# Side chains at the interface of a minibinder and MutT

The target was the 8-oxo-dGTP pyrophosphatase MutT (NUDIX family) from Actinomycetes.

Target sequence: MDGPDRLRSNGMPEYLVERNPGYFEYQLPISVKLVIDMAGKIPLLMNERDEWELPGGKLEVGETPEVCVCREVFEELDLTVSVEDIIDTWVYEITPLRHAFIVTYGTTYTGRRQPCSSNEHKQLGLFDYADIPSLPMPDPYKQSIHTWQQTLKER

Starting minibinder: DPDRDLLISIIGRPRRNAAGEPVFVLRVAIPAPGEDPRTALAAVFELPANPDDAEIQDVLHRGAVAVVLVRAGKTPKTDADIDKDDDPDAWAPN

Every structure and outcome here was predicted by computation, and none was measured in an assay.

## I8->Y/H61->K

Let us begin with I8->Y/H61->K, taking the starting design as our reference. I8, on the binder's first strand, made a backbone hydrogen bond with target L28 and lay against L28, I30 and F101. H61, on the binder's helix, touched target D88 and hydrogen-bonded to T89.

The pair was computed to be unfavorable, and the candidate could not be placed reliably on the target. Tyrosine may have crowded a hydrophobic patch, or lysine may have lacked histidine's hydrogen-bonding geometry.

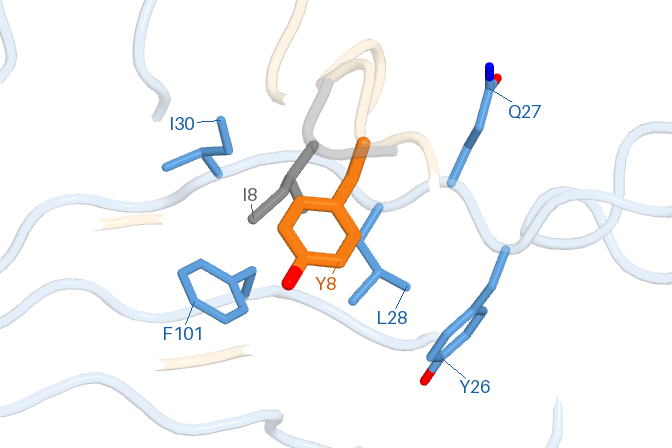
I8->Y laid onto the reference pose, with the old side chain gray, the new one orange and target residues, including L28, I30 and F101, blue. Here and below, any dashes link polar atoms that lie close in one sampled model; some don't hold up in repeat predictions, and the text doesn't count them.

## H61->Y/P93->Y

This candidate put tyrosines at binder H61, the partner of target D88 and T89, and at P93, a loop residue resting on target Y23.

Predicted affinity was lower, and no dependable binding mode emerged. The larger ring may have disrupted the hydrogen bonds to T89, although the two mutations could not be judged separately.

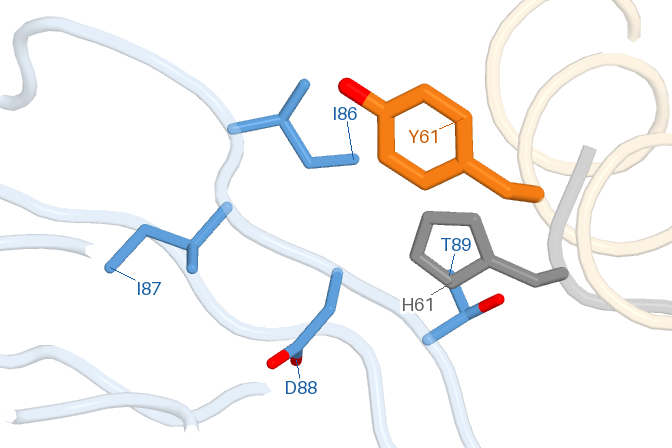
H61->Y beside target I86, I87, D88 and T89.

## I30->L/A32->D

On the binder's second strand, I30 touched the target residue that also happened to be I30. It became leucine, while A32, a loop residue without a consistent partner, became aspartate.

The modelled interface deteriorated, leaving the binder's position uncertain. A reshaped hydrophobic contact or a new charge nearby could each have been responsible.

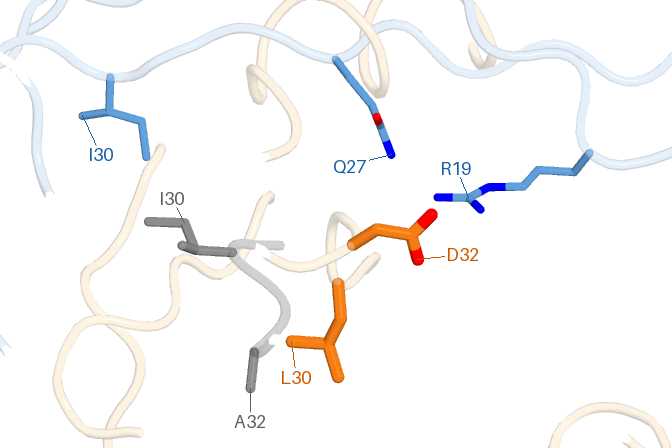
I30->L/A32->D overlaid on the reference pose, with target R19, Q27 and I30.

## I8->Y/R38->V

Here tyrosine replaced binder I8 against target L28, I30 and F101, and valine replaced R38, a loop residue that made no lasting contact.

This combination was predicted to be deleterious and gave no trustworthy complex. Since only I8 had been engaged with the target, suspicion fell on the bulky, hydroxyl-bearing ring, though the valine could not be cleared.

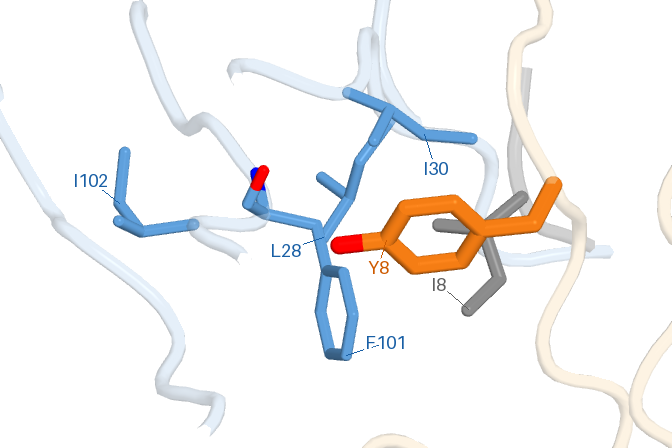
I8->Y on the reference pose, among target L28, I30, F101 and I102.

## R4->Y/L7->S

Now consider the binder's N-terminal end. R4, in a loop, formed a salt bridge with target E60 and a backbone hydrogen bond with V61. L7, on the first strand, lay along target Q27, L28 and P29.

With tyrosine and serine in their places, predicted affinity was lower and the binding geometry was unresolved. Giving up a charge pair and a sizeable nonpolar surface together was the likely cost.

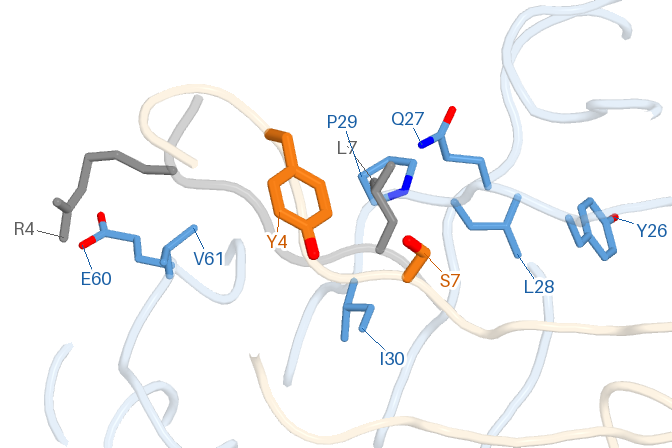
R4->Y/L7->S with target Y26 through I30, E60 and V61.

## L7->M/I8->Y

Two neighbours on the binder's first strand changed together: L7, which covered target Q27 to P29, and I8, which faced L28, I30 and F101.

The candidate was computed to be unfavorable, with no placement firm enough to read contacts from. Tyrosine at position 8 had now fared poorly with three different companions, which suggested a poor fit without isolating it.

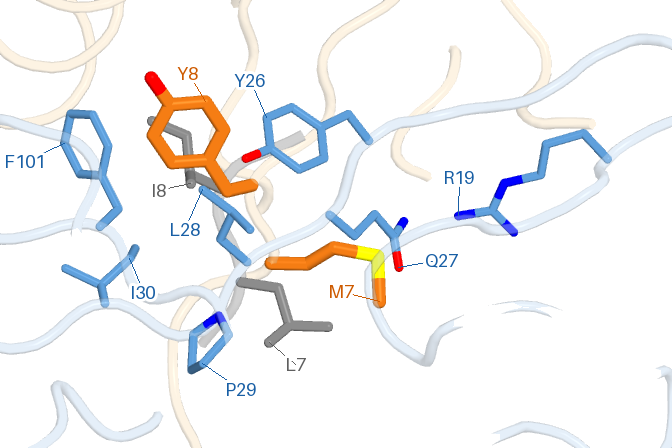
L7->M/I8->Y superimposed on the reference pose, near target Q27, L28, P29, I30 and F101.

## R4->E/I8->V

R4->E reversed the binder's charge opposite target E60, and I8->V trimmed a carbon from the side chain touching target L28, I30 and F101.

The modelled interface deteriorated, and no convincing arrangement remained. Repulsion between the glutamates and looser hydrophobic packing were both plausible causes.

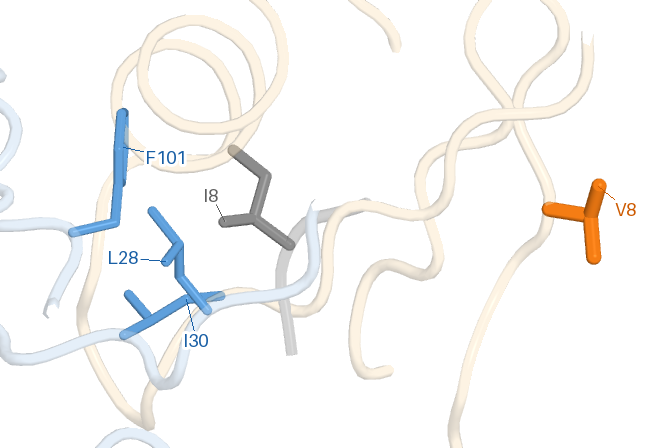
I8->V placed on the reference pose, facing target L28, I30 and F101.

## P93->F

Near the binder's C-terminus, P93 leaned on target Y23. This candidate changed it alone, to phenylalanine.

The mutation was predicted to be neutral and was not kept. F93 found no regular partner on the target, so the proline's contact with Y23 seemed to contribute little.

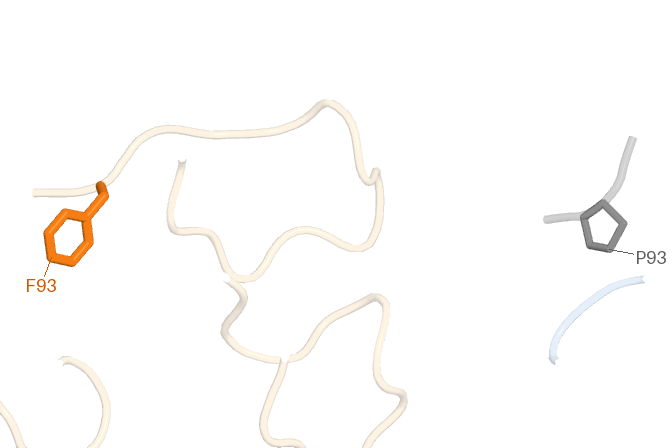
P93->F with the old binder laid onto the new pose and no target residue near enough to draw.

## I10->R

Binder I10, on the first strand, made a backbone hydrogen bond with target Y26 and also nestled against that residue.

Arginine here was computed to be unfavorable, and the binder lost its well-defined position. Isoleucine is branched near the backbone and suits strands, so a flexible, charged replacement may have weakened both the packing and the strand pairing.

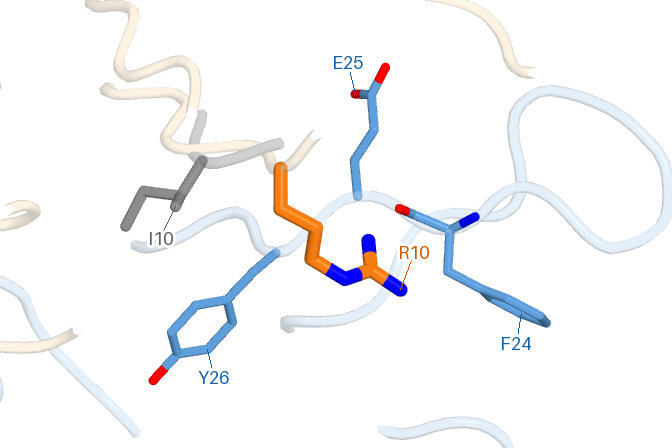
I10->R overlaid on the reference pose, alongside target F24, E25 and Y26.

## I8->T/A64->I

Both of these binder positions touched target F101: A64 from the helix, and I8, which also reached L28 and I30, from the strand.

Predicted affinity was lower for the pair, and the complex was too uncertain to interpret. Threonine may have been too small and polar for this patch, while the effect of isoleucine at 64 remained unknown.

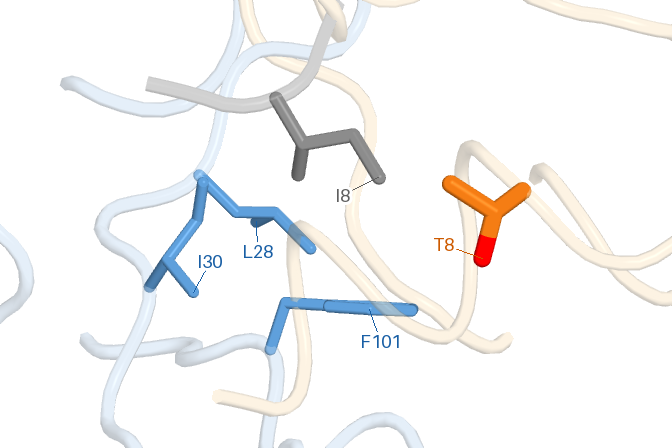
I8->T on the reference pose, next to target L28, I30 and F101.

## I8->V

What about valine on its own? The only change was a shortening of binder I8 where it met target L28, I30 and F101.

The mutation was predicted to be deleterious, leaving no credible binding mode. Valine preserved the branching and hydrophobic character, so the likeliest explanation was that the patch needed a longer reach.

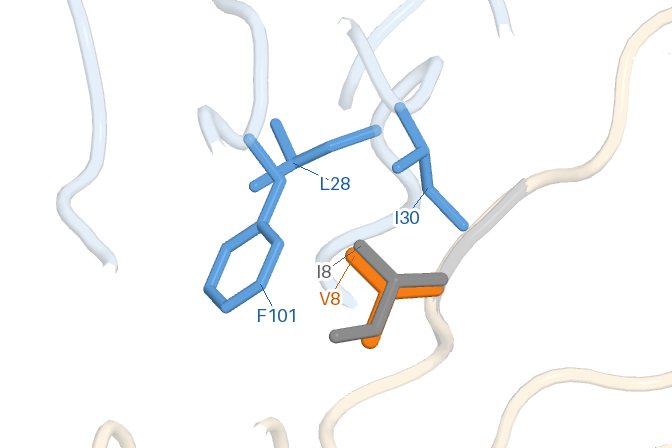
I8->V opposite target L28, I30 and F101.

## R38->Y

Binder R38 sat in a loop with no persistent target contact, and this candidate made it a tyrosine.

Predicted affinity was essentially unchanged, so the reference stood. Y38 settled against target R19, while binder V68 lost touch with target V103. The gain and the loss may have offset each other.

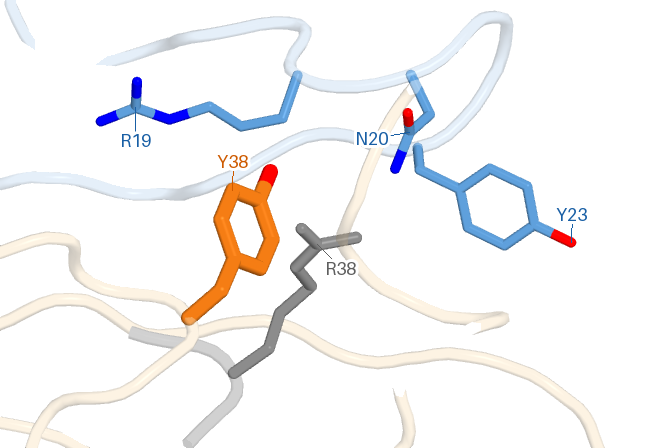
R38->Y near target R19, N20 and Y23.

## D5->V/L60->K

The binder's loop residue D5 formed a salt bridge with target K58, while lying close to the similarly charged E60. L60, on the binder's helix, had no stable partner.

With valine and lysine substituted, the modelled interface deteriorated and no clear placement survived. The missing salt bridge may have mattered, as may a charge on a largely nonpolar side of the helix.

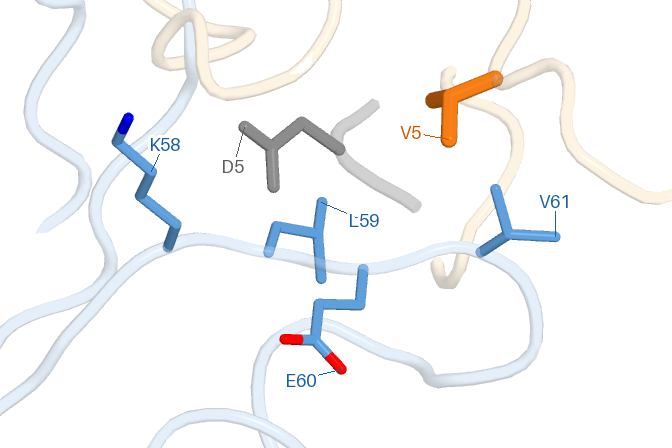
D5->V superimposed on the reference pose, by target K58, L59, E60 and V61.

## P31->V/L60->V

This candidate introduced valines at P31, on the binder's second strand, and L60, on its helix. Neither original residue touched the target consistently.

Predicted affinity was far higher, and the candidate became the reference. V60 now rested on target F101, while V31 only grazed target Q27. Binder R4 gained a hydrogen bond to the backbone of target V61, the backbone of binder W91 gained one to target N20, and binder P33 let go of V61.

A compact valine may have fitted against the aromatic ring better than leucine. Replacing proline also supplied a backbone NH, which could have steadied the strand. Neither mutation could take the credit alone.

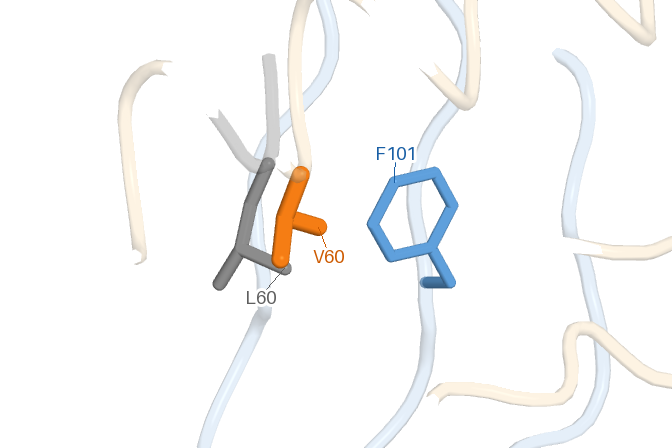
L60->V beside target F101.

## I8->L/D52->T

With both valines carried forward, binder I8, still against target L28, I30 and F101, became leucine. D52, a binder loop residue without a regular partner, became threonine.

The modelled interface improved, giving us a new reference. L8 kept the same neighbours and the backbone bond to L28, and T52 brushed target G11 and P13. The binder shifted, bringing its R4, D5 and S9 against target E60, K58 and Q27, respectively. In exchange, binder L6 and S9 lost hydrogen bonds to target I30 and E25, and L7 drew away from target L28.

Unlike valine, threonine or tyrosine, leucine retained isoleucine's volume, and its different branching may have seated the strand better. Removing the charge at 52 could equally have helped.

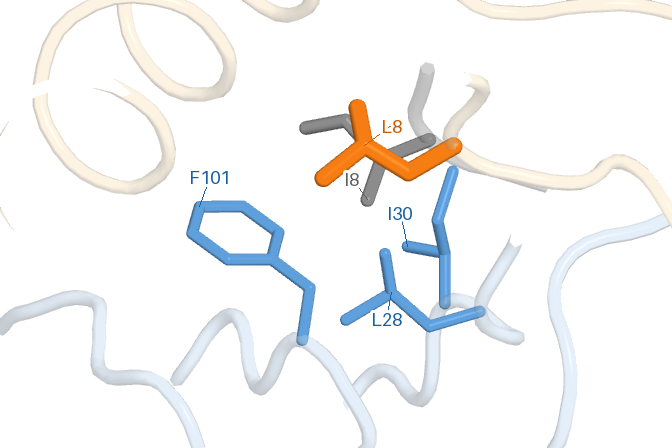
I8->L among target L28, I30 and F101.

## R4->G/P51->E

In this reference, binder R4 held target E60 through packing and a salt bridge, and hydrogen-bonded to V61. P51, in the loop before the binder's helix, touched target M12.

Changing them to glycine and glutamate was computed to be unfavorable. G4 kept only the backbone bond to V61, and E51 had no lasting contact. The binder moved, and despite new contacts with target E25 and L28, its L8 left L28, S9 left Q27, and G12 lost a backbone bond to target F24. Removing side-chain contacts in both loops probably loosened the fit.

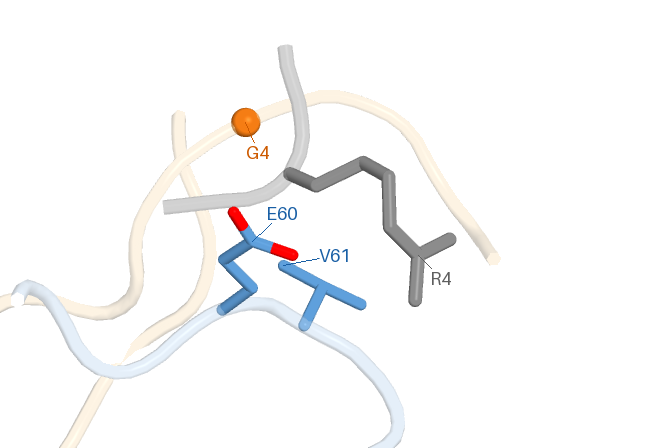
R4->G next to target E60 and V61.

## A64->F

On the binder's helix, A64 offered just a methyl group to target F101. This candidate put phenylalanine there.

The mutation was predicted to be beneficial and joined the reference. F64 reached target I30, P65 and V103 as well as F101. Elsewhere, binder L7 regained target L28, I10 moved its packing from target Y26 to L16, Q57 hydrogen-bonded to the backbone of target V91, and I56 lost target Y15. Because it came alone, this mutation earned the credit, most likely by filling hydrophobic space that alanine had left open.

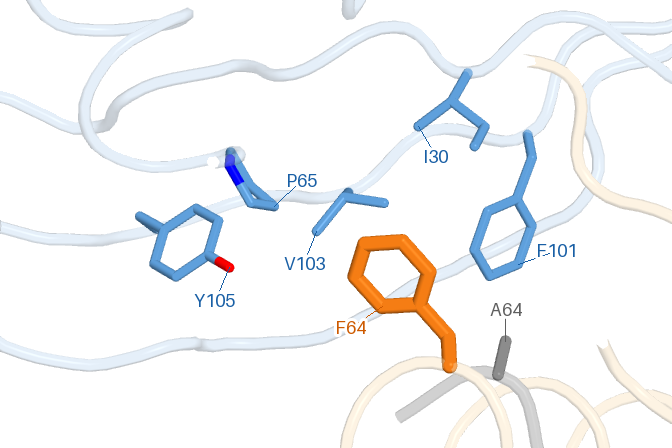
A64->F with target I30, P65, F101, V103 and Y105.

## D5->E

Binder D5 still paired with target K58 near the negative charge of E60. Glutamate kept the charge and lengthened the side chain by one carbon.

The change was predicted to be neutral and was not adopted. E5 stayed against K58, but both the salt bridge and the close approach to E60 disappeared. An attraction and a repulsion may have been lost in similar measure.

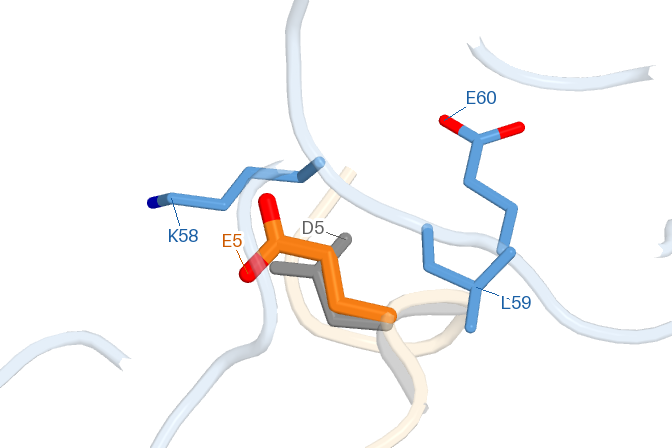
D5->E alongside target K58, L59 and E60.

## I8->L/P31->V/D52->T/L60->V/A64->F

The best design of the series carried these five mutations. Its interface was modelled with confidence, and its predicted affinity was far higher than that of the start.

Final sequence: DPDRDLLLSIIGRPRRNAAGEPVFVLRVAIVAPGEDPRTALAAVFELPANPTDAEIQDVVHRGFVAVVLVRAGKTPKTDADIDKDDDPDAWAPN

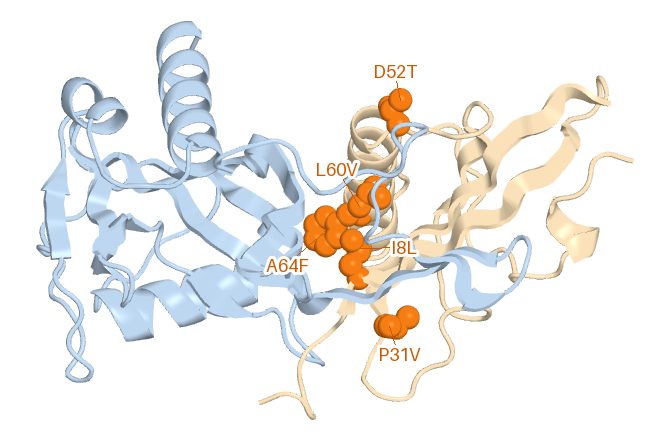
The whole final complex, with the target pale blue, the binder pale orange and the side chains that differ from the start as orange spheres.

So what did this target want from a binder? The predictions favored a strand whose backbone paired with target F24, Y26 and L28, together with nonpolar side chains converging on target I30 and F101. Binder position 8 suited leucine or isoleucine. Valine fell short, and every candidate with tyrosine or threonine there fared worse. Position 10 preferred isoleucine to arginine.

On the binder's helix, the predictions favored a large aromatic residue at 64, the clearest gain from a single mutation. Valine at 60 was favored in combination with valine at 31, as leucine at 8 was with threonine at 52. The best design also kept H61 hydrogen-bonded to target T89 and L7 against target Q27 to P29, although neither was varied alone.

In the N-terminal loop, the modelled interface matched a positive residue at binder position 4 with target E60, and accepted either acidic residue at 5 beside target K58. Aromatic residues at 38 or 93 brought no predicted gain. Overall, the predictions favored filling the hydrophobic patch closely, keeping polar and charged side chains out of it, and preserving the complementary charges beside it.